The target was the twitching motility protein PilT from Nostocales: MGIIDAIQGNRVYLDTNIWIYALEGYPEYFQDLTQLFQRITQGDLTAVTSELSLAEALVKPFQNQNLRQQQIYKQFISNSKNLSVISISRDILIEASQLRANVNIKLPDAIHAATAKLTLCSTFLTNDKRFQSVPNISVVLLSQTYSP

The starting binder was a nanobody (VHH), numbered here sequentially along its chain: DVQLVESGGGLVNPGGSLRLSCAASGRGFRTHNSGWFRQAPGKEREFVVAINYVGLTFDAVSLEGRFTISRDNAKNTVYLQINSLRPEDTAVYYCASARASRGVDFFDEESYDYWGQGTLVTVSS

Structure prediction before any mutation:
Amino acid sequence: MGIIDAIQGNRVYLDTNIWIYALEGYPEYFQDLTQLFQRITQGDLTAVTSELSLAEALVKPFQNQNLRQQQIYKQFISNSKNLSVISISRDILIEASQLRANVNIKLPDAIHAATAKLTLCSTFLTNDKRFQSVPNISVVLLSQTYSP
Amino acid sequence: DVQLVESGGGLVNPGGSLRLSCAASGRGFRTHNSGWFRQAPGKEREFVVAINYVGLTFDAVSLEGRFTISRDNAKNTVYLQINSLRPEDTAVYYCASARASRGVDFFDEESYDYWGQGTLVTVSS
Repeated sequence: MGIIDAIQGNRVYLDTNIWIYALEGYPEYFQDLTQLFQRITQGDLTAVTSELSLAEALVKPFQNQNLRQQQIYKQFISNSKNLSVISISRDILIEASQLRANVNIKLPDAIHAATAKLTLCSTFLTNDKRFQSVPNISVVLLSQTYSP
Repeated sequence: DVQLVESGGGLVNPGGSLRLSCAASGRGFRTHNSGWFRQAPGKEREFVVAINYVGLTFDAVSLEGRFTISRDNAKNTVYLQINSLRPEDTAVYYCASARASRGVDFFDEESYDYWGQGTLVTVSS
């Protein structure tokens, strides 16, 4: 079952690792990620992420002093026609705190989940199984959509 | 292995537009990152624009958005649309590609394994 069959609705939240996989070329995900981003480009699917994804993705490029990779992530994780990059608002932080009160997840993960919930994403795409413990969020694991 | 052939170069008036094509033959091009570079007389080859395997594009900031890359996977072809041409855009334009698993340094010519022979664009003064 491919990623397209697993995504429900027309709004998908992408966590940080999805961006890294798309940019850095992981062969096991090429087909699924190509299909995902084609639907986003065509307007059949709207993607949402957090500014937190940019902060997380930039750590390694900063550590490596790779200015070009920094430019790529900054350009790639930015608002565009079918992609919304959401600021970390007070409402998101309050929701993240409520999630952490009830689920054992770290604050960065809670901010991602809160952002997806408050922007009404129908699907949360990740490779981190810890998001499956968050109630009322439809989690799709990229590694489990891969068909042998 | 992939072979790249550019076409579409020629003589153009300032302010004009031109569309370059880069036709790929061989297997696996659809999972390549592709880019355009150019080399003006007496200068080093420089990055223009790139498109990765999922269709996201990356521009050289100094070119102010006048250069647009696109890709047609059904035809194994990458295009470069050049608008508002200036005499300083006169150069040989090269298409390049590499497997996406090679990494993310799309701006670096050493990150590309396959190169075309180039097509000359001349902007009259």

The site was mostly helical, with hydrophobic target residues such as Leu23, Phe30, Phe37, Ile72 and Phe76 lying among polar ones such as Glu24 and Arg68. All structures and binding effects were evaluated by computation, and none was measured. Each step made one or two swaps in the parent, the best binder so far, and was compared with it.

## Step 1: position 53

Leucine in place of Tyr53 was predicted to destabilize the complex severely. In CDR2, the tyrosine had packed against target Ala22 and Phe30 and hydrogen-bonded to the backbone of target Tyr21 and Ala22. Leucine has neither ring nor hydroxyl, which may explain why the variant could not be placed reliably. The parent was kept.

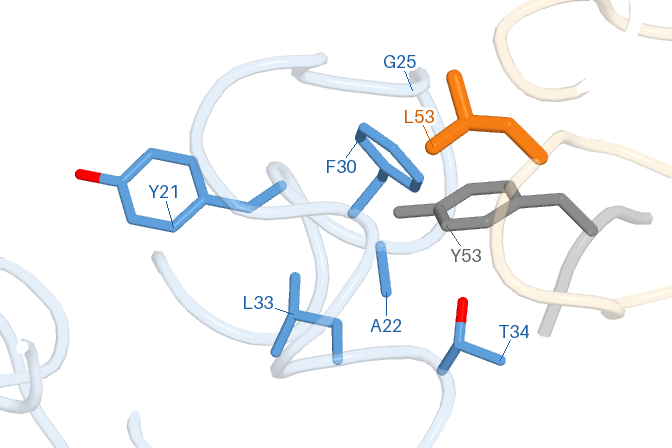
Leucine in place of Tyr53 near target Tyr21, Ala22 and Phe30, with the old side chain gray, the new one orange and target residues blue. Throughout, dashed lines are the polar contacts of just the one model drawn; the discussion ignores those that don't recur across predictions.

## Step 2: position 31

With serine in place of Thr31, computed binding hardly moved. Both of these CDR1 side chains rested against target Phe30, so threonine's extra methyl group apparently contributed little. Threonine stayed.

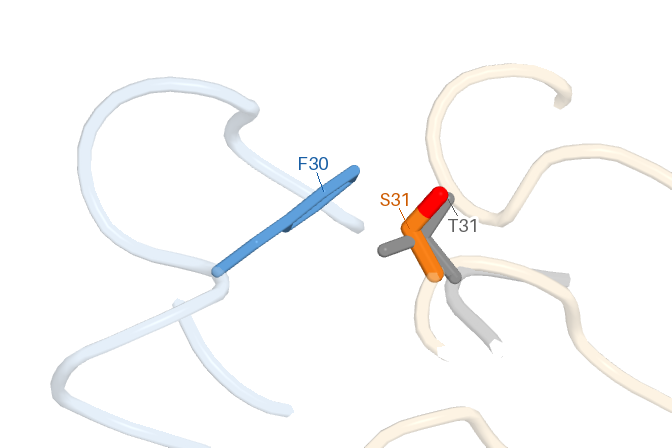
Serine in place of Thr31, beside target Phe30.

## Step 3: positions 53 and 108

Methionine in place of Tyr53, with asparagine in place of Asp108, made a much poorer predicted binder and was dropped. No dependable binding mode emerged. Asp108 in CDR3 had made no steady target contact, so losing the tyrosine was the likelier cause, though the swaps were not separated.

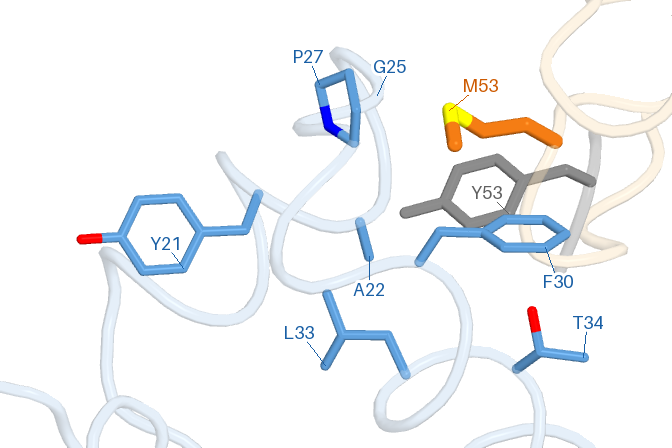
Methionine in place of Tyr53, near target Tyr21, Ala22 and Phe30.

## Step 4: position 56

Isoleucine in place of Leu56 was expected neither to help nor to hurt. Like leucine, it lay against target Phe37 and Phe76, suggesting that this aromatic patch accepted either branching pattern from CDR2. The parent was unchanged.

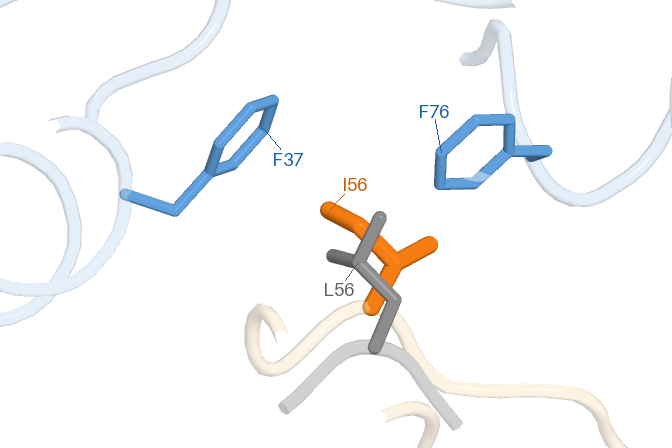
Isoleucine in place of Leu56, with target Phe37 and Phe76.

## Step 5: positions 34 and 58

Computed binding went up with valine in place of Ser34 and leucine in place of Phe58, and this variant became the parent. In CDR2, Leu58 kept the phenylalanine's contacts with target Ile72 and Phe76 but exchanged Leu23 for Gln75. Binder Leu56 also reached target Trp19, and binder Asp105 formed a salt bridge with target Arg68.

Position 34 in CDR1 had no steady target contact before or after. The smaller leucine may have let the binder settle differently, or valine may have acted from within the fold; neither could be credited alone.

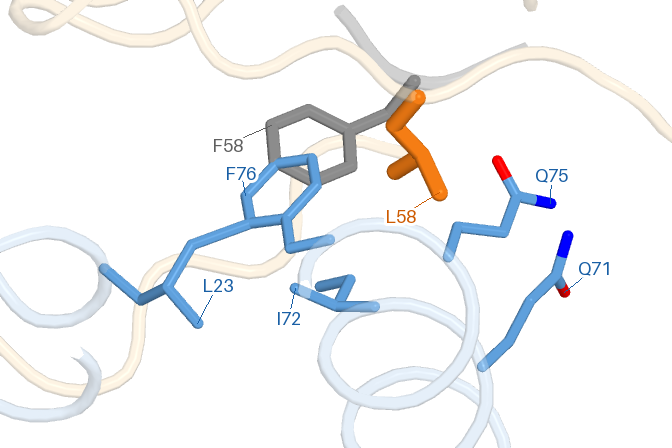
Leucine in place of Phe58, among target Leu23, Ile72, Gln75 and Phe76.

## Step 6: positions 53 and 105

Phenylalanine in place of Tyr53 and glutamine in place of Asp105 were together expected to hurt badly, and were discarded. The new ring still packed on target Ala22, Gly25 and Phe30, but the hydrogen bonds to the Tyr21 and Ala22 backbone went with the hydroxyl. In CDR3, neutral Gln105 lost the salt bridge to target Arg68 and only grazed Asn66. Either loss could have mattered, and a new bond from the binder's backbone to target Thr34 did not compensate.

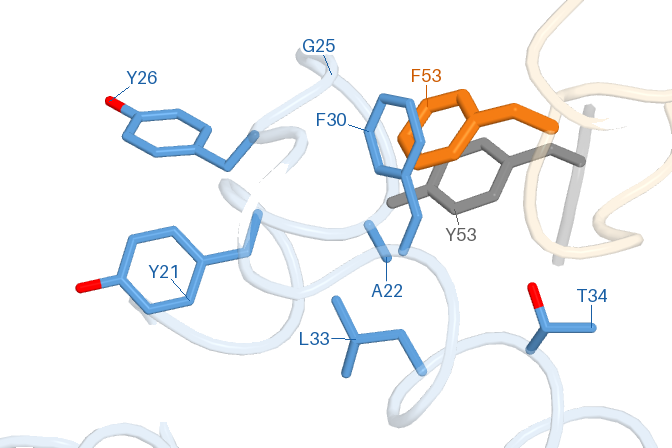
Phenylalanine in place of Tyr53, near target Tyr21, Ala22, Phe30 and Thr34.

## Step 7: positions 58 and 106

Valine in place of Leu58, with proline in place of Phe106, lowered computed binding. Val58 no longer reached target Ile72, and Pro106 in CDR3 kept Ile72 but lost Phe76. Both smaller side chains probably left this hydrophobic surface less well covered. Neither was carried forward.

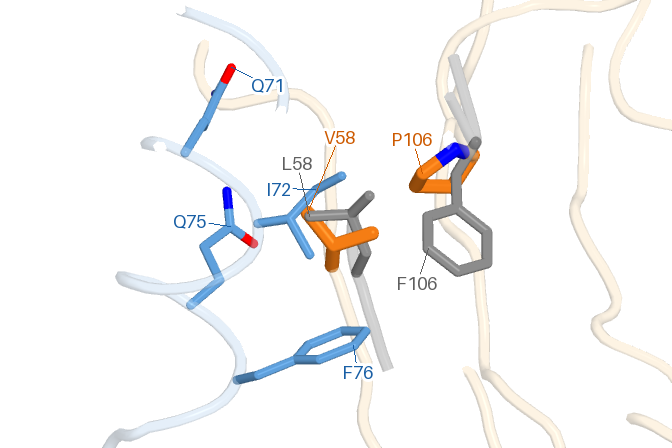
Valine in place of Leu58 and proline in place of Phe106, with target Ile72, Gln75 and Phe76.

## Step 8: position 58

Aspartate in place of Leu58 was predicted to destabilize the complex greatly. It could not be positioned with confidence, plausibly because a carboxylate against target Ile72 and Phe76 would give up water without gaining a partner. Leucine remained.

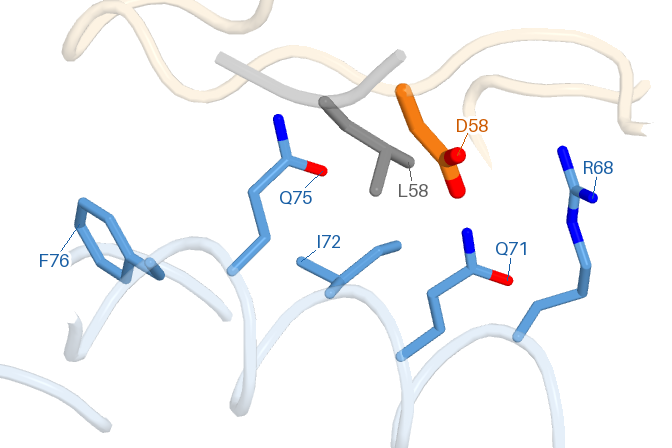
Aspartate in place of Leu58, near target Ile72, Gln75 and Phe76.

## Step 9: positions 53 and 106

A far poorer predicted binder resulted from aspartate in place of Tyr53 and histidine in place of Phe106. Its binding geometry was uncertain. Both swaps put more polar groups where rings had covered target Phe30, Ile72 and Phe76, so either might have been responsible. The parent stood.

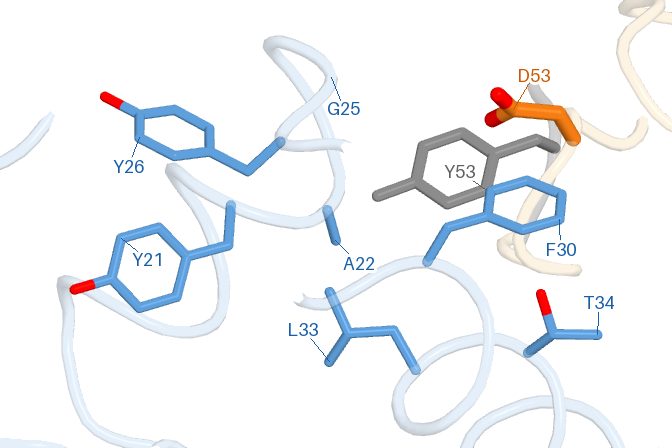
Aspartate in place of Tyr53, near target Tyr21, Ala22 and Phe30.

## Step 10: position 56

With serine in place of Leu56, computed binding fell sharply, and the swap was dropped. No reliable arrangement was found. Serine was presumably too short to fill the space leucine had occupied against target Trp19, Phe37 and Phe76.

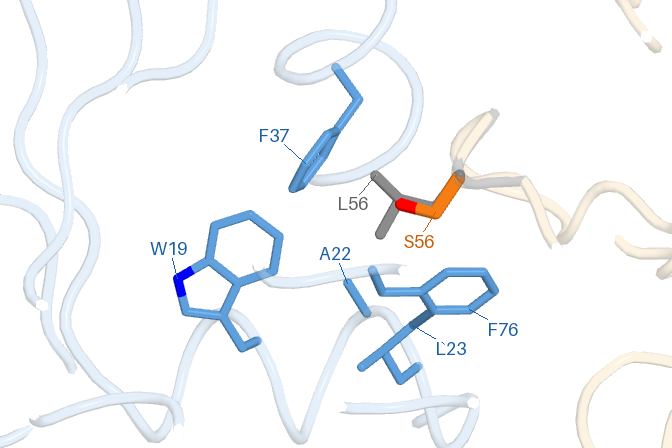
Serine in place of Leu56, laid onto the parent's pose, with target Trp19, Phe37 and Phe76.

## Step 11: position 56

Arginine in place of Leu56 left predicted binding about level. It packed on the same target aromatics and added hydrogen bonds to target Ser80 and the backbone of Phe76 and Ser78. Its long aliphatic stem probably stood in for leucine, while the new bonds may only have repaid the cost of desolvating its charge. Leucine was retained.

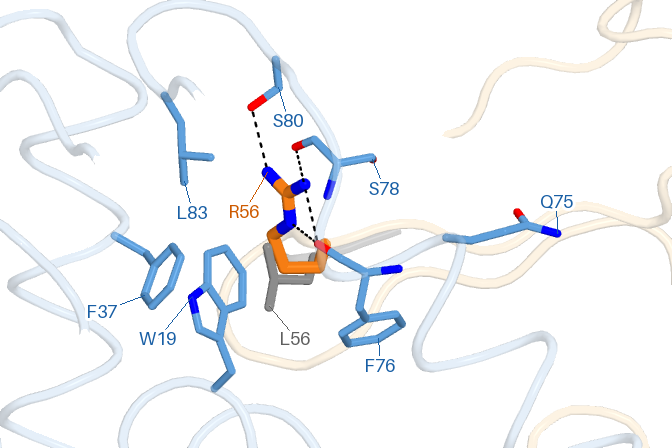
Arginine in place of Leu56, with target Trp19, Phe37, Phe76, Ser78 and Ser80.

## Step 12: position 31

Tyrosine in place of Thr31 was predicted to stabilize the complex and joined the parent. It kept the contact with target Phe30 and extended to Gln31, so the larger ring seemed to use surface that threonine and serine could not reach. In CDR3, binder Ser101 also gained contact with target Pro27, and binder Val104 with Leu23 and Glu24.

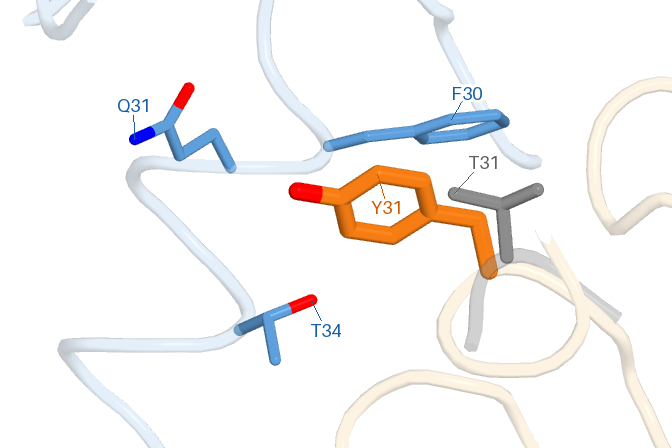
Tyrosine in place of Thr31, beside target Phe30, Gln31 and Thr34.

## Step 13: position 104

Phenylalanine in place of Val104 gave a better predicted binder, which became the parent. Its own contacts did not explain this: valine had packed on target Leu23, Glu24 and Gln69, whereas the ring only brushed Glu24, Gln69 and Ile72. However, binder Ser101 left target Pro27, and both it and Arg102 formed backbone-to-backbone hydrogen bonds with target Glu24. The benefit may have come from reshaping CDR3.

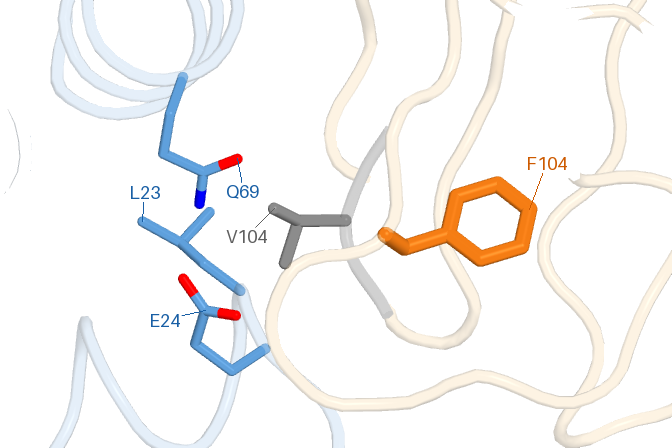
Phenylalanine in place of Val104, near target Leu23, Glu24 and Gln69.

## Step 14: position 56

Serine in place of Leu56, now in the newer parent, was expected to hurt greatly. It touched target Phe76 but lost Trp19 and Phe37, again suggesting a need for bulk. Hydrogen bonds from binder Asn52 to target Ala22 and from binder Ser101 to target Glu24 also disappeared. Leucine stayed.

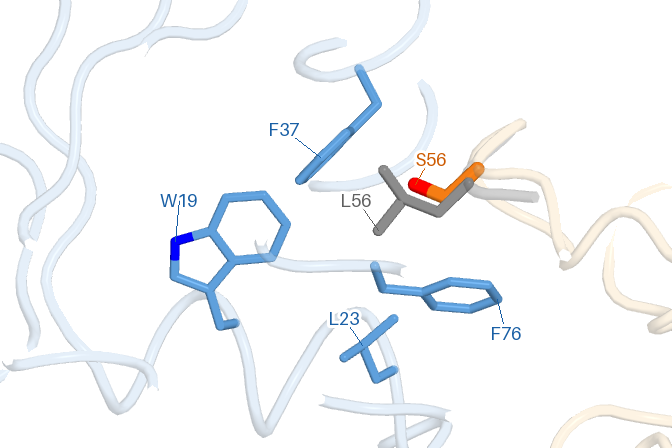
Serine in place of Leu56, with target Trp19, Leu23, Phe37 and Phe76.

## Step 15: position 100

Computed binding went down with leucine in place of Ala100. The larger CDR3 side chain added target Gly25 to its Phe30 contact, but binder Arg99 lost Phe30, and Ser101 and Arg102 lost their backbone bonds to target Glu24. The extra bulk probably displaced the loop. Alanine was kept.

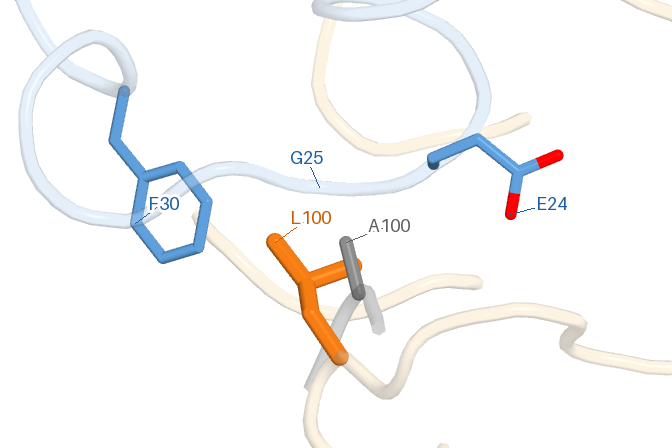
Leucine in place of Ala100, near target Glu24, Gly25 and Phe30.

## Step 16: position 107

Leucine in place of Phe107 was a poorer predicted binder and was set aside. The CDR3 ring had spanned target Arg68, Gln71 and Ile72, while leucine reached only Ile72. Other contacts shifted too, including loss of the bond from binder Ser101 to target Glu24. A broad, flat side chain appeared to suit this helix face better.

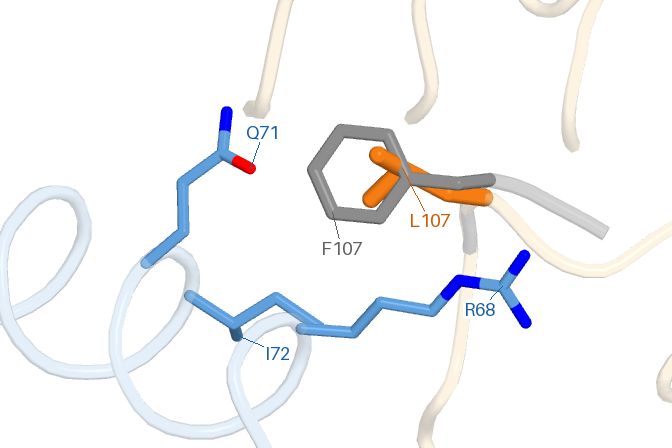
Leucine in place of Phe107, with target Arg68, Gln71 and Ile72.

## The final design and what the target favored

The best design came from step 13: DVQLVESGGGLVNPGGSLRLSCAASGRGFRYHNVGWFRQAPGKEREFVVAINYVGLTLDAVSLEGRFTISRDNAKNTVYLQINSLRPEDTAVYYCASARASRGFDFFDEESYDYWGQGTLVTVSS

It carried Tyr31, Val34, Leu58 and Phe104, and was a far better predicted binder than the start, with a confidently modelled interface.

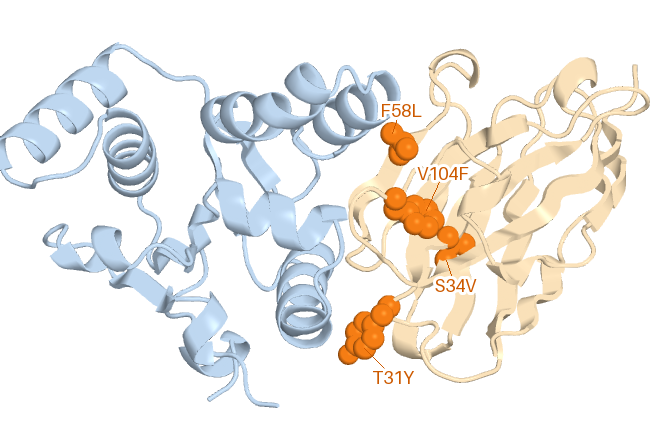
The final complex, with the target pale blue, the binder pale orange and side chains that differ from the start as orange spheres.

In CDR1 and CDR2, the predictions favored tyrosine at 31 over target Phe30 and Gln31, and tyrosine at 53, offering both a ring and a hydroxyl to the target's Tyr21, Ala22 and Phe30 region. Position 56 needed enough nonpolar bulk for the target's aromatic patch, which leucine, isoleucine or arginine's stem could supply. Leucine at 58, introduced alongside Val34, suited target Ile72 and Phe76.

In CDR3, they favored a small residue at 100, phenylalanine at 104 and an aromatic ring at 107, with the loop's backbone bonded to target Glu24. Asp105 opposite target Arg68 and Phe106 over target Ile72 and Phe76 also looked worth keeping, though each was changed only in a pair. The predictions argued against replacing Tyr53, shrinking 56 to serine, putting an acid at 58, or adding bulk at 100 at the expense of the loop's backbone bonds.